# A nanobody against a nonstructural protein

The target was a nonstructural protein, possibly a single domain of it. Its site centred on a strand, flanked by helices and loops. The binder was a 125-residue nanobody. All structures and outcomes here came from computation, with nothing measured at the bench.

Target sequence: MIYFIYAIYDRISGTYTEPHLEYNDGCAQRWFESILNGSKFRHSDFDLIQLGEYNVNTGALVPLKQKEVIMVGADNG

Starting nanobody: QVQLVESGGGSVQAGGSLRLSCAASGRTDSIKLMAWFRQAPGKERENVAVIRWKEDIPYYAESVKGRFTISRDNAKNTVYLQMNSLKPEDTAVYYCAAQKSRFGRLFRPESYDYWGQGTQVTVSS

Computed backbone of the complex, before any changes:
Amino acid sequence: MIYFIYAIYDRISGTYTEPHLEYNDGCAQRWFESILNGSKFRHSDFDLIQLGEYNVNTGALVPLKQKEVIMVGADNG
Amino acid sequence: QVQLVESGGGSVQAGGSLRLSCAASGRTDSIKLMAWFRQAPGKERENVAVIRWKEDIPYYAESVKGRFTISRDNAKNTVYLQMNSLKPEDTAVYYCAAQKSRFGRLFRPESYDYWGQGTQVTVSS
């Protein structure tokens, strides 16, 4: 079973959140929106990034060859 | 309907510079992202740069960071690609693309709804 590894990139601080495992992009998107909706910061400062994969059966952690921007934060829309 | 028209391609020696333009027309108010892609002969189309249209926030492929700059002119509905320190490896057809959604993989061609016809860039050694 493969989980995907996501993080939220904060363009202002230049840092990523702790990694967060989700089953797919849709779950990650829901998580991203939930975090942004609870935040006092501008949503447009943040990107949802996919970093890699995690195999729960083998414990293998495999980074993506290139990070993917899955979704960008938007203010009011 | 959105139309994209690229211009500014040409031939240049290695180390030189070119500036590409992409003029957008039609229903441009729905555009969230604009991007430059390129395709060299025998290779797949690859992302070069993306810009968030309203926020003016750029993203770059690692192979062009520090050499290329994506920018926009909001008044002209135009996006630019300033290409400096050009290398023979930059030789390709360059395409402008636009996307109406902030969801989808920004660096993947299949996420983009509208495409220009392309402009050839040739860098000789």

Numbering ran sequentially along each chain, without an antibody scheme. The nanobody's CDR3 lay along the target strand from E68 to V72, pairing backbone to backbone, while CDR2 sat near target R11, S44 and D47. Every replacement was made in the nanobody, and each variant was compared with the working design, the best up to that point.

## CDR2 and the neighbouring strand

The first variant was Y59T/L106V. Y59 had hydrogen-bonded to target D47 and touched V69, while L106 had paired with the V69 backbone and rested against V69 and V72. The result was a predicted loss. No reliable complex emerged, perhaps because both shorter side chains left gaps.

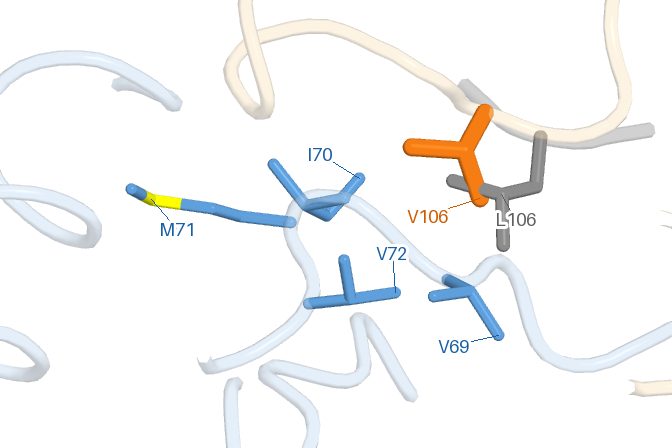
L106V beside target V69 and V72, with the old side chain gray, the new one orange and the target blue. In every panel, a dashed line is a polar contact in that particular model; the text counts only contacts that most of the models share.

R52Q replaced an arginine that touched target V72 and hydrogen-bonded to the S44 and G73 backbones, close to the positive R11. Predicted affinity increased, and this became the working design. Glutamine kept only the V72 contact, so relief of charge repulsion may have outweighed the lost bonds.

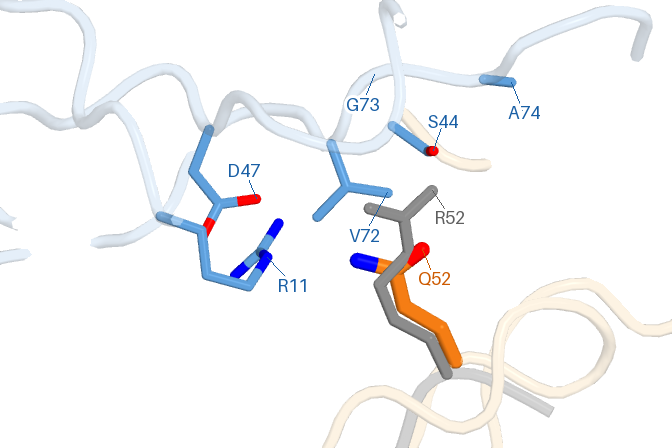
R52Q near target R11, S44, V72 and G73.

## CDR3 between the strand and the helix

R105 formed a salt bridge with target D25, hydrogen-bonded to Q50 and lay against I70. R105L brought a large predicted loss, with no convincing placement on the target. Leucine could supply neither polar interaction, which probably mattered.

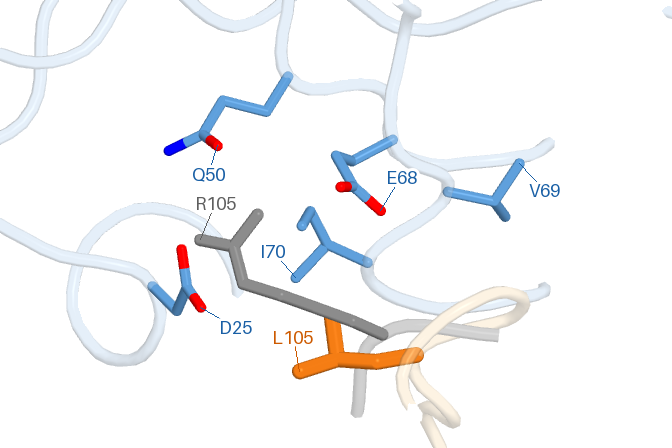
R105L, overlaid on the earlier pose, near target D25, Q50 and I70.

F103R exchanged a ring that touched target D25, Q29, I70 and M71. Predicted affinity was essentially unchanged, and phenylalanine stayed. Arginine still touched Q29 and M71, adding a backbone hydrogen bond to Q29 and a salt bridge to E33. These may have offset the bonds lost from binder R102 to target G77 and from binder G104 to target I70.

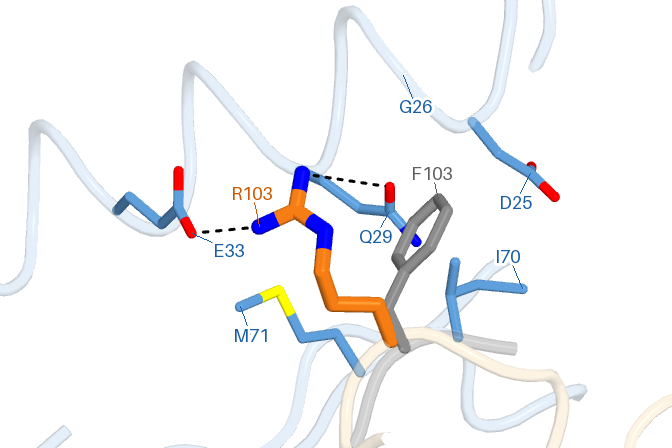
F103R among target Q29, E33 and M71.

R102L/F103Y altered that ring and its neighbour R102, which paired with target V72, touched A74 and bonded to the G77 backbone. The variant underperformed in silico. Leucine held V72 and A74 but lost G77. Tyrosine touched M71 and bonded to Q29 through its backbone, covering less than phenylalanine had. Either change could have been responsible.

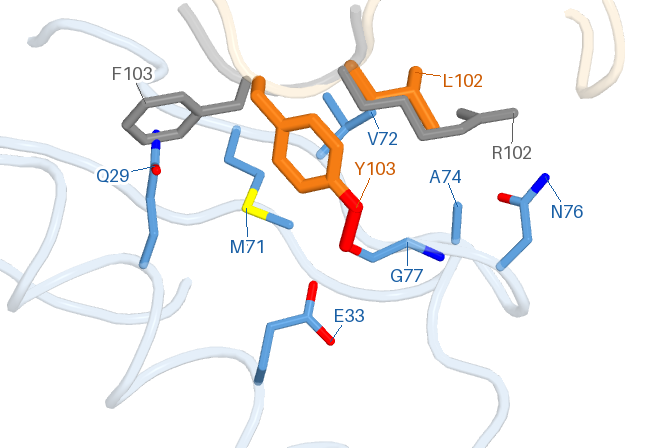
R102L/F103Y near target Q29, M71, V72 and G77.

R105M returned to the arginine facing target D25 and Q50. It was predicted to bind much more weakly, and no dependable pose was found. A long, flexible side chain without charge was apparently insufficient.

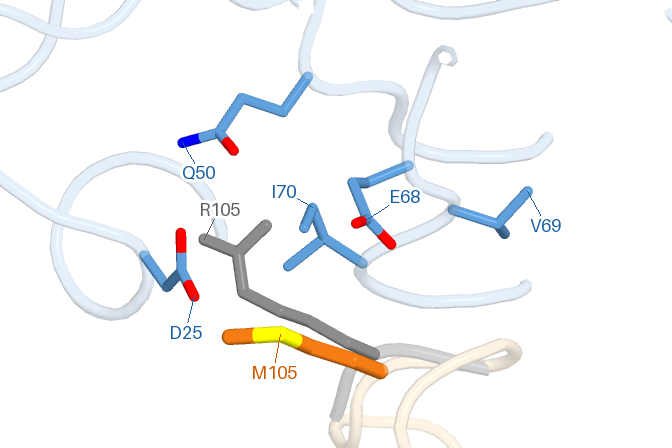
R105M, superimposed on the earlier pose, beside target D25 and Q50.

I57Y/R102L/R105W changed the residues touching target R11, V72 and D25, respectively. This was a far poorer predicted binder, with no credible complex. Losing the charge at 105 could have sufficed, though the other replacements may have contributed.

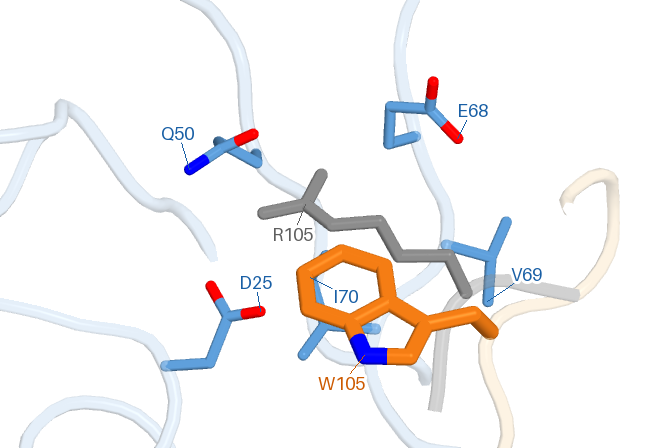
R105W, placed on the earlier pose, near target D25, Q50 and I70.

Y59F/F103M removed the hydroxyl at the target D47 contact and the ring lying between Q29 and M71. Predicted affinity fell sharply. F59 touched D47 and V72 without a hydrogen bond, M103 touched only Q29, and binder R102 lost its pairing with target V72. The damage seemed to be spread across both loops.

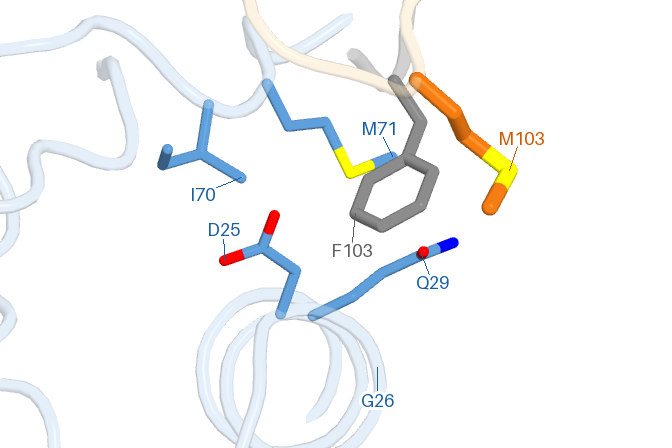
F103M near target Q29, I70 and M71.

R102S/G104I replaced two residues paired with the target backbone, at V72 and I70. A predicted loss followed. Both pairings survived, but serine gave up arginine's other contacts with V72, A74 and G77, and isoleucine added none. Binder E55 also drew close to the like-charged target D75, another possible cost.

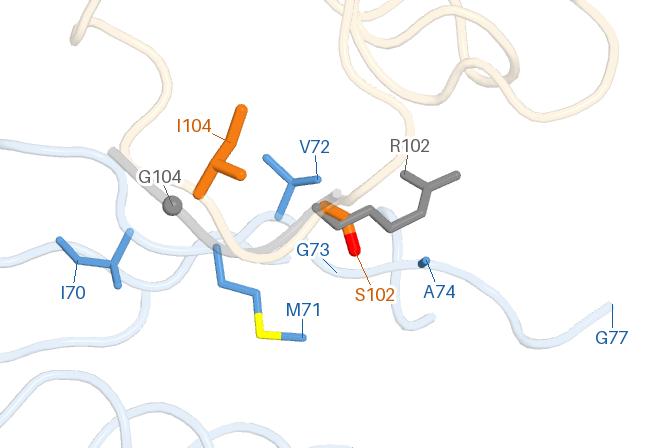
R102S/G104I along target I70 to A74, with G77.

R105Q put a neutral polar group in place of the salt bridge to target D25. It underperformed badly in silico. Glutamine only grazed D25, Q50 and the strand, suggesting that polarity could not substitute for charge and reach.

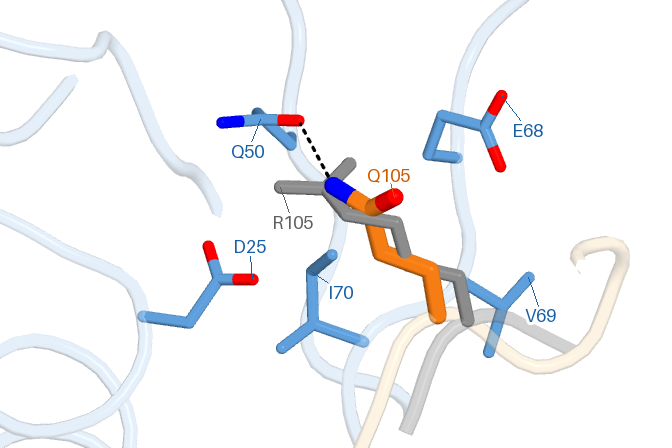
R105Q near target D25, Q50 and E68.

## Both loops around V72

Q52Y/R102D changed two residues that touched target V72, with R102 also reaching A74 and G77. The predicted loss was large, and the binder found no well-defined position. A bulky ring may have crowded the site, or aspartate may have suited the acidic surroundings poorly.

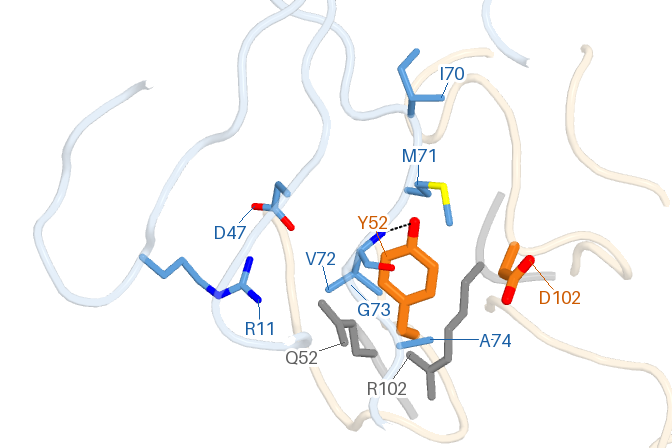
Q52Y/R102D around target V72, G73 and A74.

I57L/R105K replaced the isoleucine against target R11 and the arginine bridging to D25. The variant was predicted to bind more tightly and became the working design. Lysine kept the salt bridge and touched E68 and I70, though the Q50 bond disappeared. L57 now met S44, while binder Q52 and Y59 gained hydrogen bonds to target G73 and R11. Retaining the charge probably made lysine acceptable, but neither replacement could be credited alone.

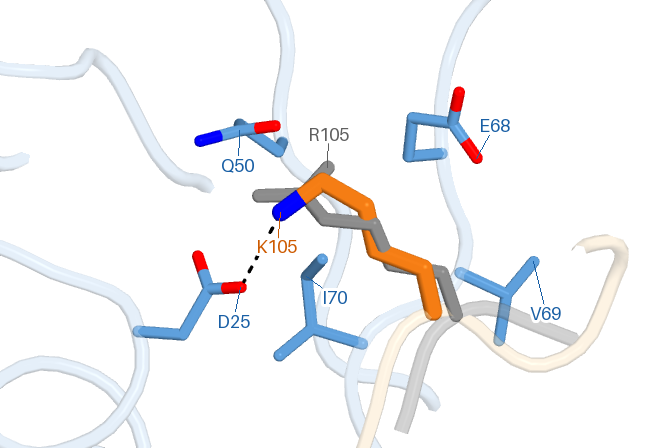
R105K beside target D25, E68 and I70.

E55W replaced a glutamate that now touched target A74 and hydrogen-bonded to the D75 and N76 backbones. Predicted affinity decreased steeply. Tryptophan rested against A74 and D75 without those bonds, and binder L106 lost touch with target V72. Bulk seemed a poor trade for polar contacts here.

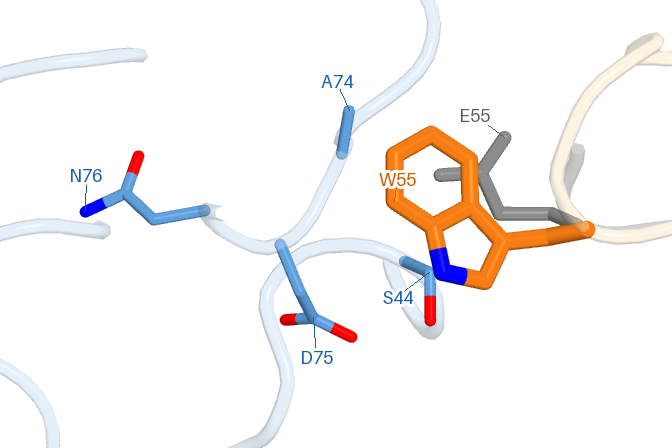
E55W near target A74, D75 and N76.

L33D/L57Q/L106I changed a CDR1 leucine that just brushed target V72, the leucine against S44, and the leucine covering V69 and V72. It was a much poorer predicted binder, lacking any trustworthy pose. A charge near V72 or branching beside the paired backbone might have been at fault.

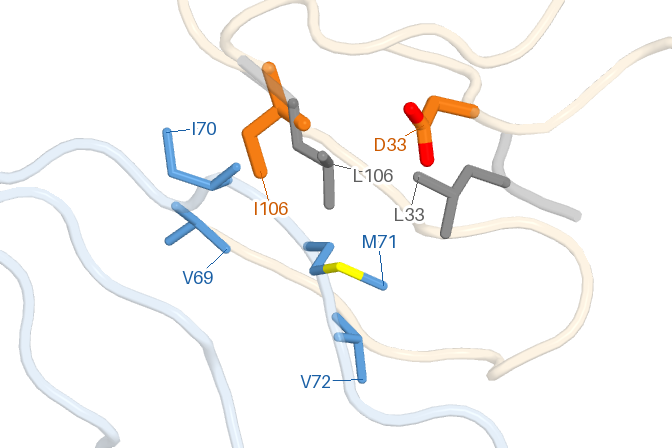
L33D/L106I near target V69 and V72.

Y59L/F103Y/R108K altered the tyrosine bonded to target R11 and D47, the ring between helix and strand, and a salt bridge to E68. This gave a large predicted loss. K108 kept the bridge, but L59 lost both hydrogen bonds and Y103 touched only Q29 and M71. New CDR2 backbone bonds to target R11 and N76 apparently did not compensate.

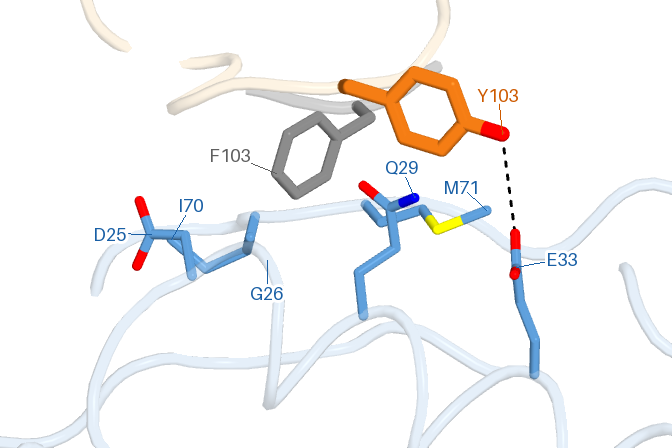
F103Y near target Q29 and M71.

Q52R/L57I/L106M restored two original residues and replaced the leucine covering target V69 and V72. Q52 had contacted target V72 and G73, and L57 had touched S44. The variant outperformed the working design in silico and took its place. R52 regained its S44 bond and I57 its R11 contact. M106 stayed paired with V69, and both it and binder F107 made backbone hydrogen bonds to target E68. Since R52 again sat near R11, that repulsion was evidently tolerable in this setting. The closer fit at E68 may have helped, although methionine was never tested alone.

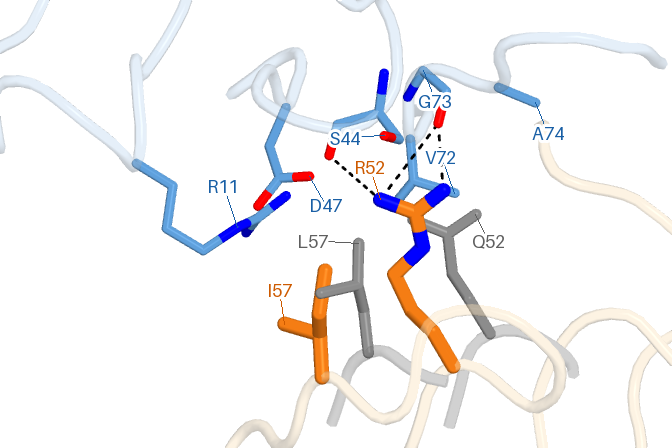
Q52R/L57I near target R11, S44 and G73.

Y59W/F103S/M106K changed the hydrogen-bond partner of target D47, the ring against M71 and the methionine on V69. It was predicted to bind far more weakly, and no clear arrangement emerged. Enlarging one contact, shrinking another and placing charge against valine were all plausible causes.

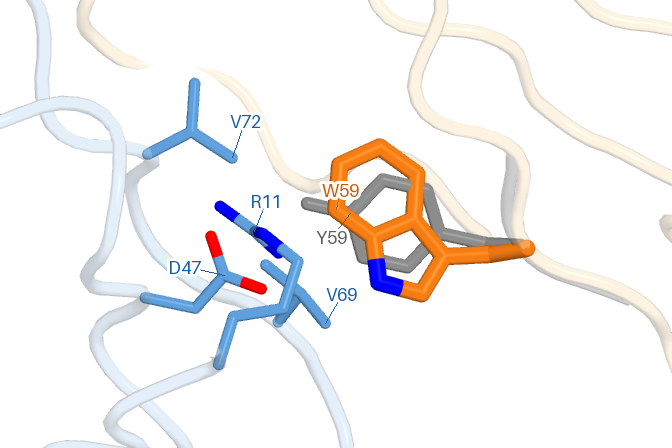
Y59W, overlaid on the earlier pose, near target R11, D47 and V69.

## The whole interface

The best design came from Q52R/L57I/L106M and differed from the start only by R105K/L106M. Its predicted gain over the start was large, and its interface was modelled with confidence.

Final nanobody: QVQLVESGGGSVQAGGSLRLSCAASGRTDSIKLMAWFRQAPGKERENVAVIRWKEDIPYYAESVKGRFTISRDNAKNTVYLQMNSLKPEDTAVYYCAAQKSRFGKMFRPESYDYWGQGTQVTVSS

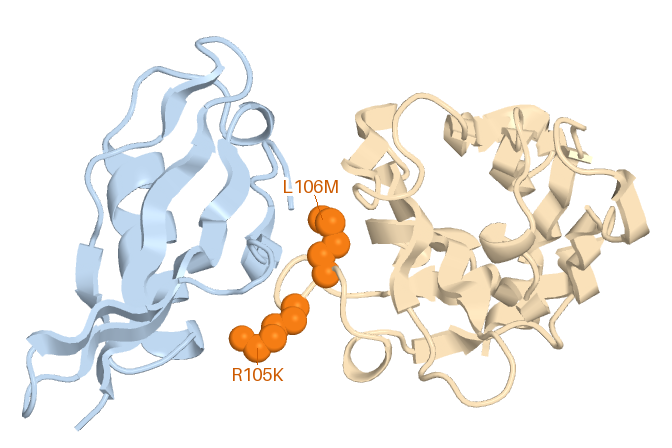
The final complex, with the target pale blue, the binder pale orange and side chains that differ from the start as orange spheres.

The predictions favored a CDR3 whose residues 102, 104 and 106 paired with the backbone of target V72, I70 and V69. The clearest side-chain requirement was a positive charge at 105, facing target D25. Lysine and arginine both served, whereas every neutral replacement came with a large predicted loss.

Position 103 suited phenylalanine across target Q29, I70 and M71, with arginine about equal. Position 106 suited methionine or leucine against V69. The better designs also kept R102 along target V72 and A74, glycine at 104, and Y59 bonded to target D47, though these preferences rested on combined replacements.

In CDR2, the predictions accepted arginine or glutamine at 52 and isoleucine or leucine at 57, depending on context. They argued against tryptophan at 55 and, less certainly, against larger rings at 52, 57 or 59 and β-branched or charged side chains at 106.